# Tuning a nanobody against an FeS cluster biogenesis protein

The nanobody covers a strongly aromatic surface on an FeS cluster biogenesis domain-containing protein from Bacillaceae, spanning strands, a loop and part of a helix. All structures here are computed, so every binding outcome is a prediction rather than a measurement.

Target sequence: MKLEISQEAAQWYKEELELQANQSLRLFVRYGGVGGLQPGFSLAVKPEQPKEPLTQTSKEEITFYIEEEDSWYFDGHDLTVKYDASLDEPSFDYNETA

Starting nanobody: QVKLEESGGGLVQAGGSLRLSCAASERSFSTFPFAWFRQAPGAEREFVAVIAPDGEEPYYADSVKGRFTISRDNAKVTVYLQMNNLKREDTAVYFCAVIEEYDEGGVLYTRIYWGQGTQVTVSS

In silico complex, binder last:
């Protein structure tokens, strides 16, 4: 699975969460929420150091990553994190891995 | 040390039914969602079903929707999976899971506790 993030989305997270250069932001699976790939679950974010990253990418001097323990959620999809200007928030696009 | 103990697995013919149970050793787990996952040989673990702490709002993977029913008994801290109209593709090790979530200092922490698994084999 592949993780991509737009510069706009990365900058939004950096500013909103007041992240410092070289900090890591985990995208993790939580129970509840709406718009998730698996019913009953959704993605959330938190500052946290990687332990066993499945995939990662760096943007705006921040490392964005997903842990191996969350791999079941993506079920053959890649993740693209974009910025939704109309809602002024990031959005998650799930695309089947080619 | 947390323990989840699955039972009820076995061999069943296609079209048959089976009921899995999973008892948790921690009473506090009655306040968290329970889920079932499965893993066929050579495959990744996949989501099957999840149920809210109050026994409401079940969700199912598309592959089992309409055939499987998740339920829970909080007095026994036990989750169940009723599996009907079983197919060969349902053959897997089935894992019980508890999704522990807590908020500490405004940060959400989540952890999945896994059982040891119980084998379900569907023959034609």
């Amino acid at each position: 699975m592949k993780l991509e993030i737009s510069q706009e989305a990365a900058q939004w997270y950096k500013e909103e969460l007041e992240l410092q250069a070289n900090q890591s932001l985990r995208l993790f699976v939580r129970y509840g929420g709406v718009g998730g790939l698996q019913p009953g679950f959704s993605l959330a974010v938190k500052p946290e150091q990687p332990k066993e990253p499945l995939t990662q990418t760096s943007k705006e001097e921040i490392t964005f990553y997903i842990e191996e323990e969350d791999s079941w959620y993506f079920d053959g999809h890649d993740l693209t994190v974009k910025y939704d200007a109309s809602l002024d928030e990031p959005s998650f696009d799930y695309n089947e891995t080619a | 040390q947390v323990k989840l103990e699955e039972s009820g697995g076995g061999l069943v013919q296609a079209g048959g039914s089976l009921r899995l149970s999973c008892a948790a050793s921690e009473r506090s787990f009655s306040t968290f969602p329970f889920a079932w996952f499965r893993q066929a040989p050579g495959a990744e673990r996949e989501f099957v079903a999840v149920i809210a702490p109050d026994g409401e709002e079940p969700y199912y993977a598309d592959s089992v929707k309409g055939r499987f029913t998740i339920s829970r008994d909080n007095a026994k801290v036990t989750v169940y999976l009723q599996m009907n109209n079983l197919k060969r593709e349902d053959t897997a090790v089935y894992f019980c899971a508890v999704i522990e979530e807590y908020d500490e200092g405004g940060v959400l922490y989540t952890r999945i506790y896994w059982g040891q698994g119980t084998q379900v084999t569907v023959s034609s």

Numbering runs sequentially along each chain, and residues are the binder's unless marked as the target's. Initially, framework F37 and F47 cover target W72, all three CDR loops meet target Y31, and CDR3 reaches target F28, R30 and K46.

## Trial 1: I51A and T110M

Problem: I51 in CDR2 grazes target Y31, and T110 in CDR3 rests on target F28. Would ordering I51A with T110M give a better binder?

Solution: No, an equivalent one is predicted, so the start remains the current lead. A51 has no stable contact. M110 spreads over target V29, R30, Y31 and F41, but L108's lost packing may offset this.

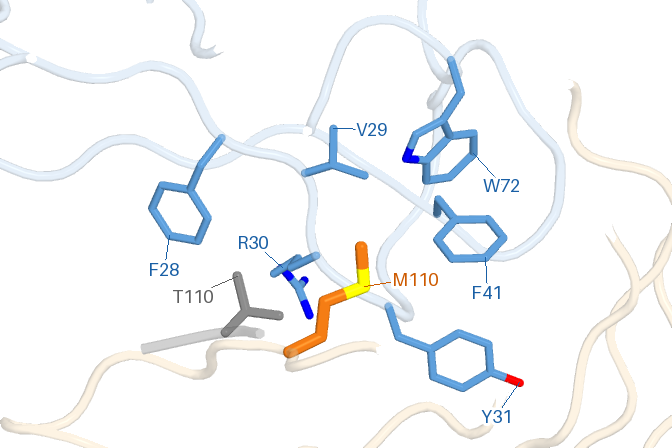
T110M, with the old side chain gray, the new one orange, and target residues including F28, Y31 and F41 blue. Each close-up shows one of several predicted models, with close polar atoms joined by dashes; a bond that most other predictions lack is treated as absent in the text.

## Trial 2: I51Y, Y59I and L108W

Problem: I51 skims target Y31, and CDR2's Y59 covers target P39 and G40. CDR3's L108 lies against target F28 and R30, its backbone hydrogen-bonding to target K46. What would you anticipate from I51Y, Y59I and L108W?

Solution: A steep predicted decline. Y51 finds no partner, I59 keeps only target P39, and W108 hardly engages. Tryptophan may be too bulky here, though its effect is not isolated.

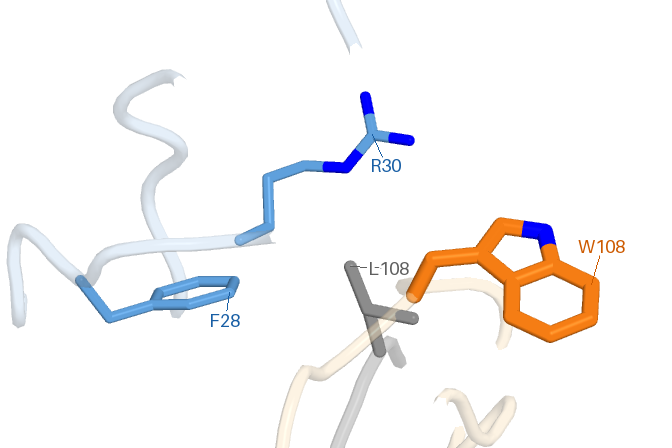
L108W beside target F28 and R30.

## Trial 3: E57I and Y109L

Problem: E57 in CDR2 brushes target Y31, and Y109 in CDR3 brushes target K46. Are E57I and Y109L harmful or helpful to the complex?

Solution: Harmful, as modelled. L109 settles against target K46, but L108 loses its packing and E101 its hydrogen bond to target Y31's backbone, probably a poor trade.

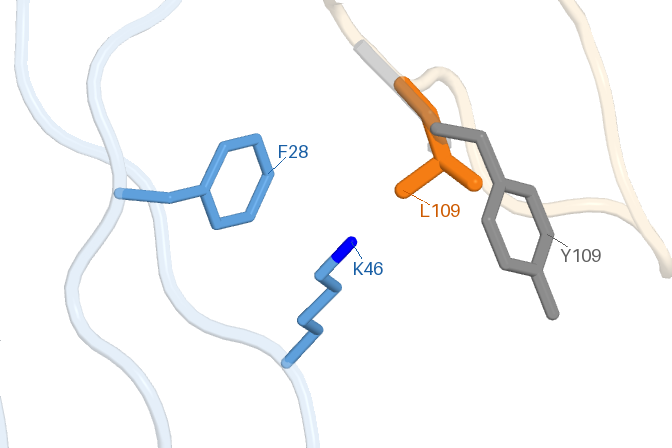
Y109L near target F28 and K46.

## Trial 4: A52S

Problem: A52 in CDR2 lightly touches target Y31. Suppose someone swaps in A52S. Is that an upgrade?

Solution: Yes, a predicted upgrade, and it becomes the current lead. Serine adds a hydroxyl with little bulk, but the contacts are unchanged and do not explain the gain.

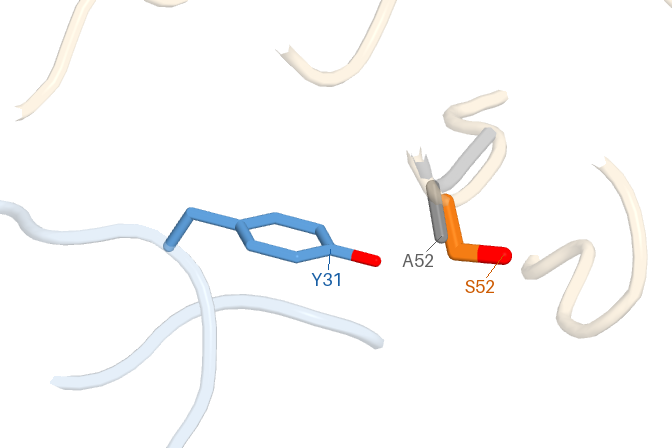
A52S beside target Y31.

## Trial 5: F29L, V107I and T110S

Problem: CDR1's F29 has no stable target contact, CDR3's V107 grazes target K46, and T110 meets target F28. Do F29L, V107I and T110S make the binder stick better?

Solution: No, predicted binding stays roughly level. L29 remains unengaged, I107 reaches target F28 and K46, and S110 meets target R30 and hydrogen-bonds to target Y31's backbone. E101 loses its own bond there, perhaps cancelling the gains.

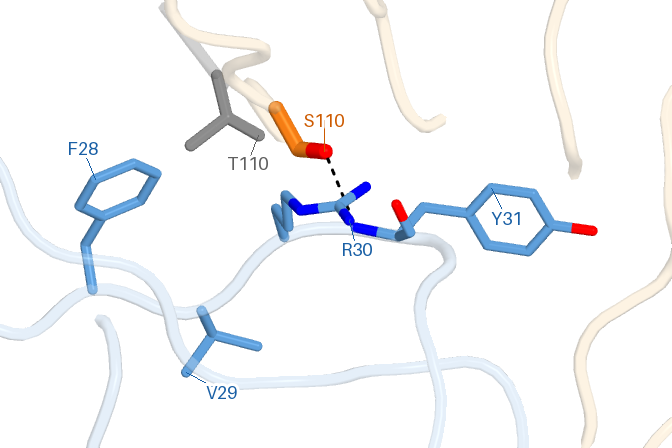
T110S with target F28, V29, R30 and Y31.

## Trial 6: G105D, T110S and I112F

Problem: In CDR3, G105 lacks a target partner, T110 rests on target F28, and I112 on target W72. Would G105D, T110S and I112F give a better binder?

Solution: Yes, a better one is predicted, and all three join the current lead. D105 stays unengaged, S110 adds a hydrogen bond to target V29's backbone, and F112 contacts target F41 and W72. The new bond and aromatic packing plausibly outweigh L108's lost bond to target K46.

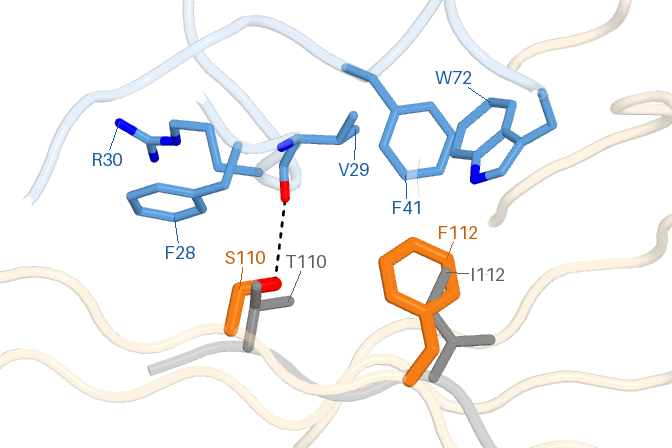
T110S and I112F with target F28, V29, F41 and W72.

## Trial 7: P33Y

Problem: P33 in CDR1 sits against target Y31. What outcome would you expect from P33Y?

Solution: A large decline in computed binding. Y33 still meets target Y31 and CDR3 gains contacts, but E44, F47 and V50 lose packing against target S71, P39 and F41, respectively. The larger ring may lever the binder out of position.

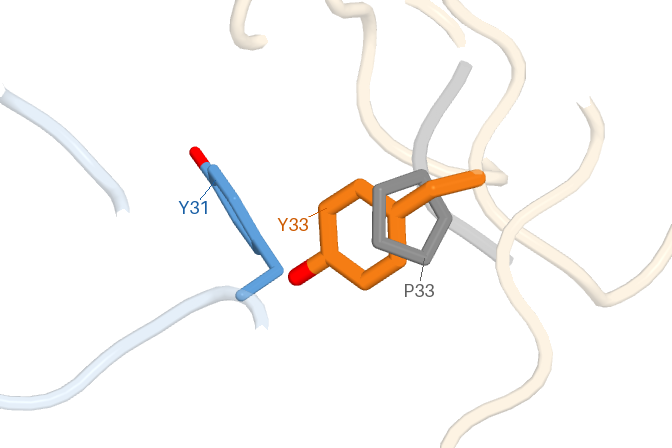
P33Y beside target Y31.

## Trial 8: I99L and E101P

Problem: In CDR3, I99 contacts target F41, while E101 contacts target R30 and Y31, hydrogen-bonding to the latter's backbone. Are I99L and E101P harmful or helpful?

Solution: Harmful, by prediction. L99 adds target Y31, but P101 disengages and L108 loses its packing. Proline cannot replace glutamate's side-chain bonding and may reshape the loop, although I99L could contribute.

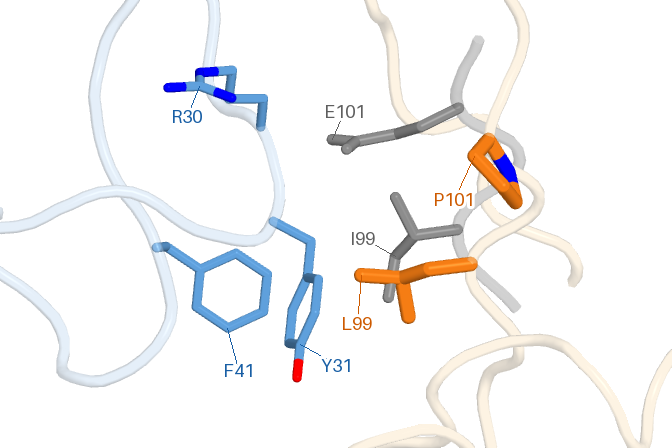
I99L and E101P with target R30, Y31 and F41.

## Trial 9: S52G

Problem: S52 just reaches target Y31. Would swapping in S52G be an upgrade?

Solution: No, a predicted downgrade. G52 still grazes target Y31, while framework E44 loses packing against target S71. Glycine's flexibility may loosen CDR2.

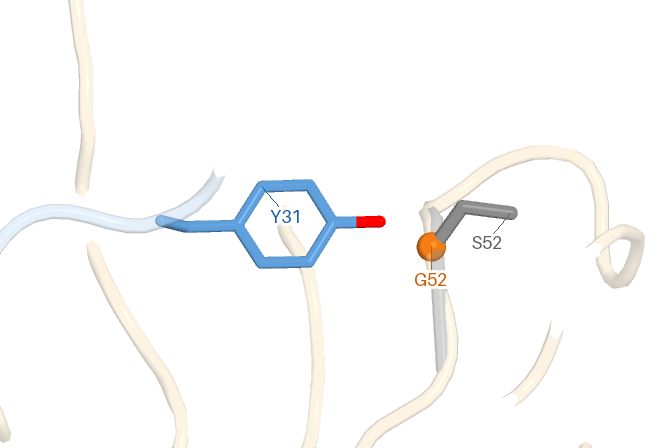
S52G near target Y31.

## Trial 10: T31I, Y102G and V107I

Problem: T31 in CDR1 and Y102 and V107 in CDR3 currently lack lasting target contacts. Do T31I, Y102G and V107I improve the grip?

Solution: No, modelled binding hardly moves. Of the three, only I107 engages, against target F28 and K46. L108 and S110 both leave target F28, suggesting that contacts are merely redistributed.

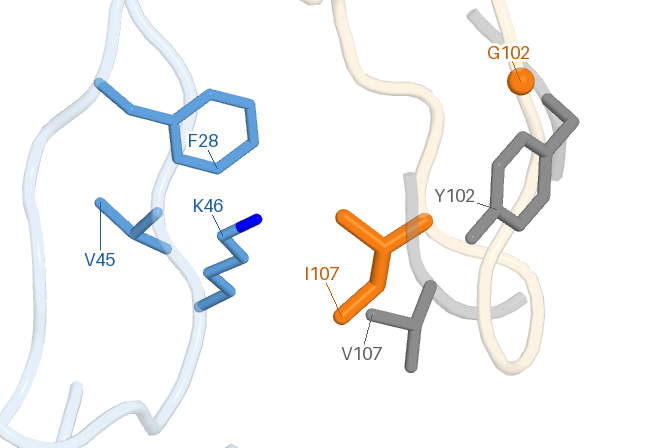
V107I and Y102G with target F28, V45 and K46.

## Trial 11: S52M

Problem: S52 sits at the edge of target Y31. Would ordering S52M give a better binder?

Solution: No, a far worse one is predicted. M52 presses against target Y31, while E101 loses packing there and E44 separates from target S71. The long side chain probably crowds the interface.

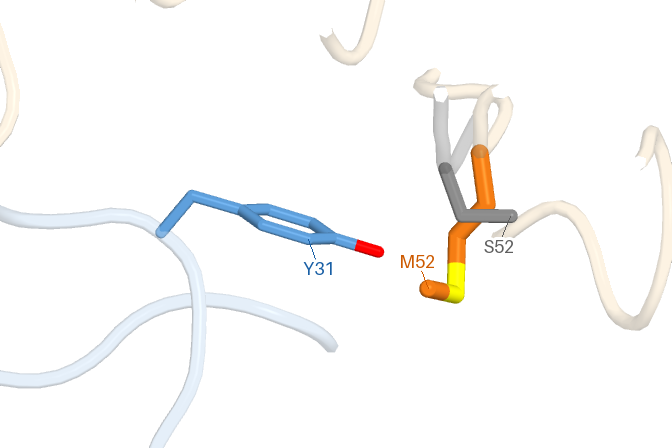
S52M beside target Y31.

## Trial 12: F34M and Y109V

Problem: F34 in CDR1 has no stable target contact, and Y109 skims target K46. What would you anticipate from F34M with Y109V?

Solution: A predicted improvement, and both enter the current lead. M34 stays off the target and V109 still skims target K46, so contacts explain neither the gain nor which mutation supplies it.

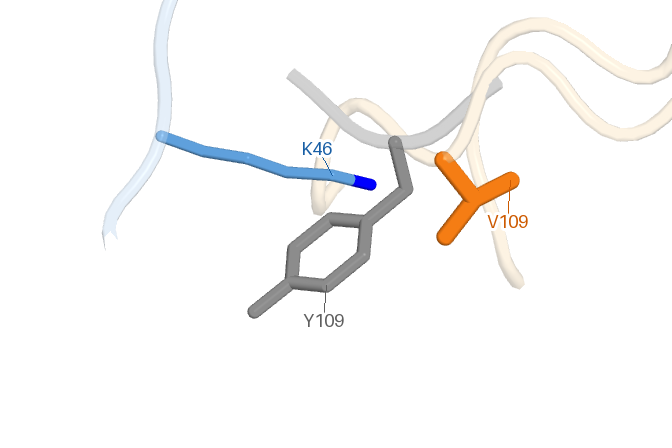
Y109V near target K46.

## Trial 13: E57D

Problem: E57 makes only glancing contact with target Y31. Is E57D harmful or helpful?

Solution: Neither; it is computed as roughly neutral. D57 keeps the charge and the glancing contact, so shortening this peripheral side chain probably matters little.

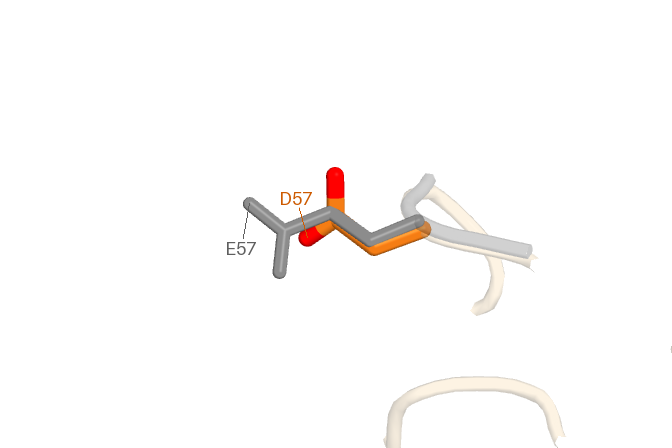
E57D, with no target residue close enough to draw.

## Trial 14: S52Y

Problem: S52 brushes target Y31. Suppose someone introduces S52Y. Is that an upgrade?

Solution: No, a severe predicted downgrade. Y52 lies against target Y31 and hydrogen-bonds to target G40's backbone. However, V50 leaves target Y31, F47 leaves target Q38, and E44 loses its bond to target S71. As with methionine, bulk seems to displace established contacts.

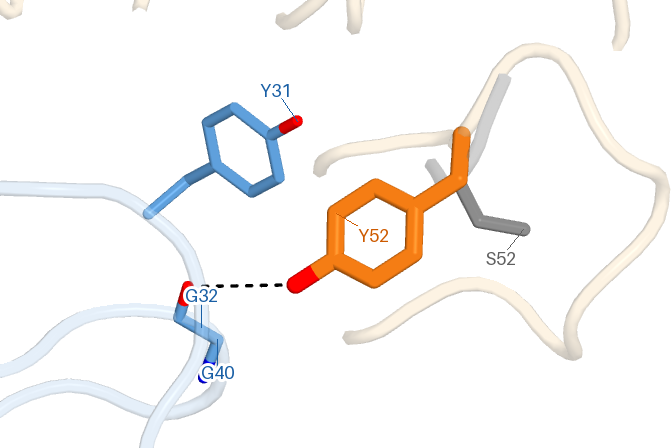
S52Y with target Y31, G32 and G40.

## Trial 15: V50D, S52N and L108D

Problem: CDR2's V50 contacts target Y31 and F41, S52 grazes target Y31, and L108 covers target F28 and R30. Do V50D, S52N and L108D make the binder stick better?

Solution: No, predicted binding is much worse. D50 loses target F41, N52 disengages, and D108 retains only faint contact. Placing carboxylates against aromatic rings probably costs hydration and hydrophobic packing, though the three effects cannot be separated.

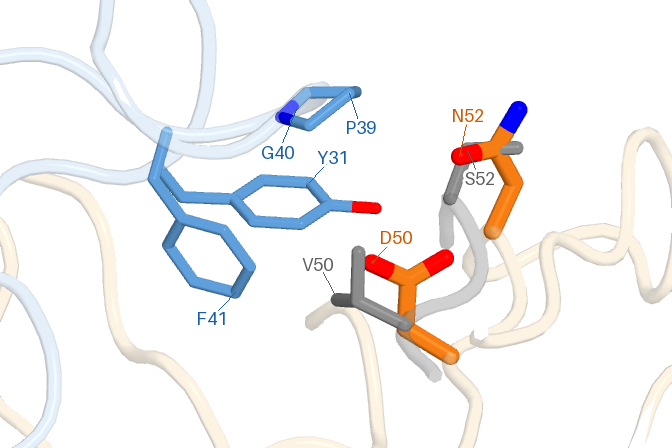
V50D and S52N with target Y31, P39, G40 and F41.

## Trial 16: S110G

Problem: S110 touches target F28 and hydrogen-bonds to target V29's backbone. Would S110G give a better binder?

Solution: No, an equivalent one is expected. G110 only skims those residues, while F112 gains contact with target F41. The serine's bond appears dispensable, or its loss is compensated.

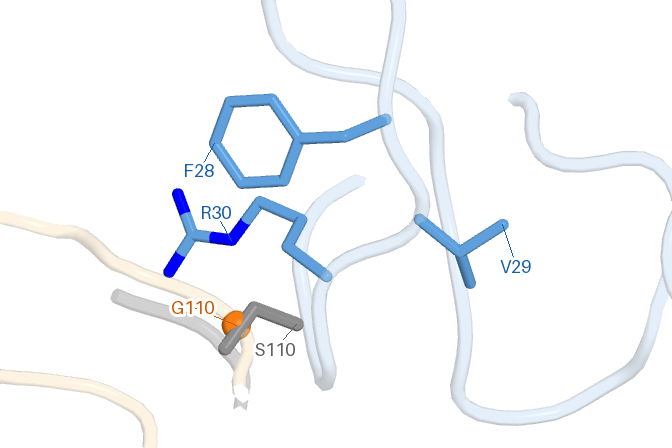
S110G near target F28, V29 and R30.

## Trial 17: Y59S

Problem: Y59 lies over the target's loop at P39 and G40. What would you expect from Y59S?

Solution: Essentially no predicted change. S59 keeps target P39 and loses target G40, suggesting that the tyrosine ring contributes little.

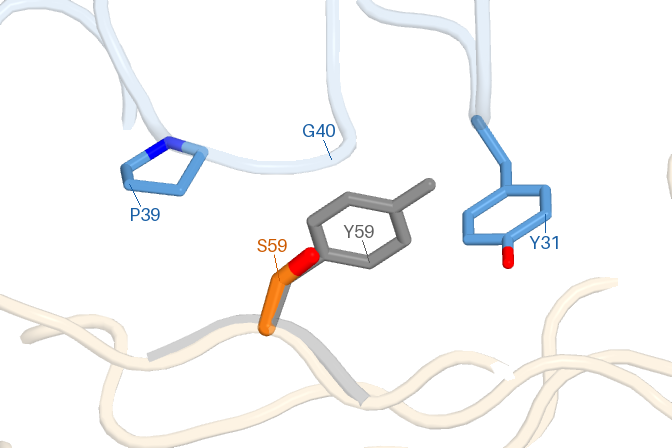
Y59S with target Y31, P39 and G40.

## Trial 18: Y59N and E101D

Problem: Y59 covers target P39 and G40, while E101 now forms a salt bridge with target R30 and rests on target Y31. Are Y59N and E101D harmful or helpful?

Solution: Neither, according to the prediction. N59 preserves the loop contacts, but the shorter D101 loses the salt bridge and only grazes target Y31. That bridge is apparently not essential.

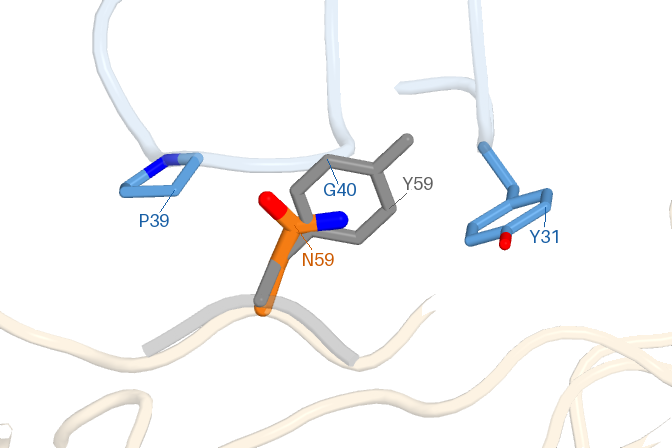
Y59N with target Y31, P39 and G40.

## The resulting design

The best design comes from trial 12 and carries F34M, A52S, G105D, Y109V, T110S and I112F. It is predicted to bind far better than the start, with a confidently modelled interface.

Final sequence: QVKLEESGGGLVQAGGSLRLSCAASERSFSTFPMAWFRQAPGAEREFVAVISPDGEEPYYADSVKGRFTISRDNAKVTVYLQMNNLKREDTAVYFCAVIEEYDEDGVLVSRFYWGQGTQVTVSS

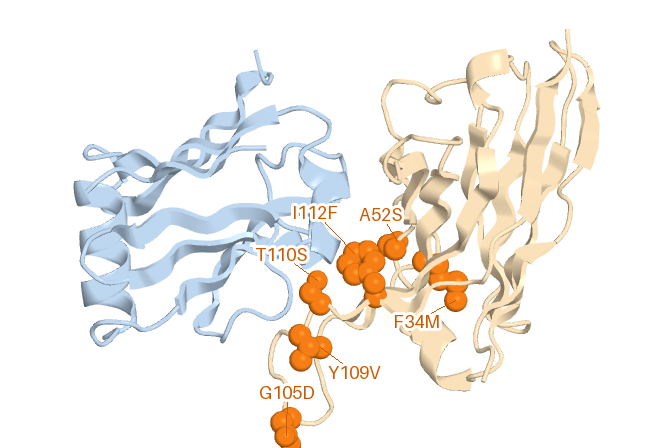
The final complex, with the target pale blue, the binder pale orange and the mutated side chains as orange spheres.

## What this target wants

The predictions favor hydrophobic cover for the target's aromatic residues. F37, F47 and F112 surround target W72, while F47, V50 and I99 meet target F41. Compact P33 and V50 suit target Y31, and L108 suits target F28 and R30.

Position 52 does best with serine: alanine and glycine are predicted to be weaker, and methionine and tyrosine far weaker. Polar contact between E44 and target S71 also seems worth preserving. Positions 59 and 110 tolerate varied side chains, and either acidic residue appears acceptable at 101.

The predictions argue against bulk at 33 and 52 and, less certainly because the mutations come in groups, against aspartate at 50 or 108, tryptophan at 108 and proline at 101. They favor modest changes that leave the existing packing intact.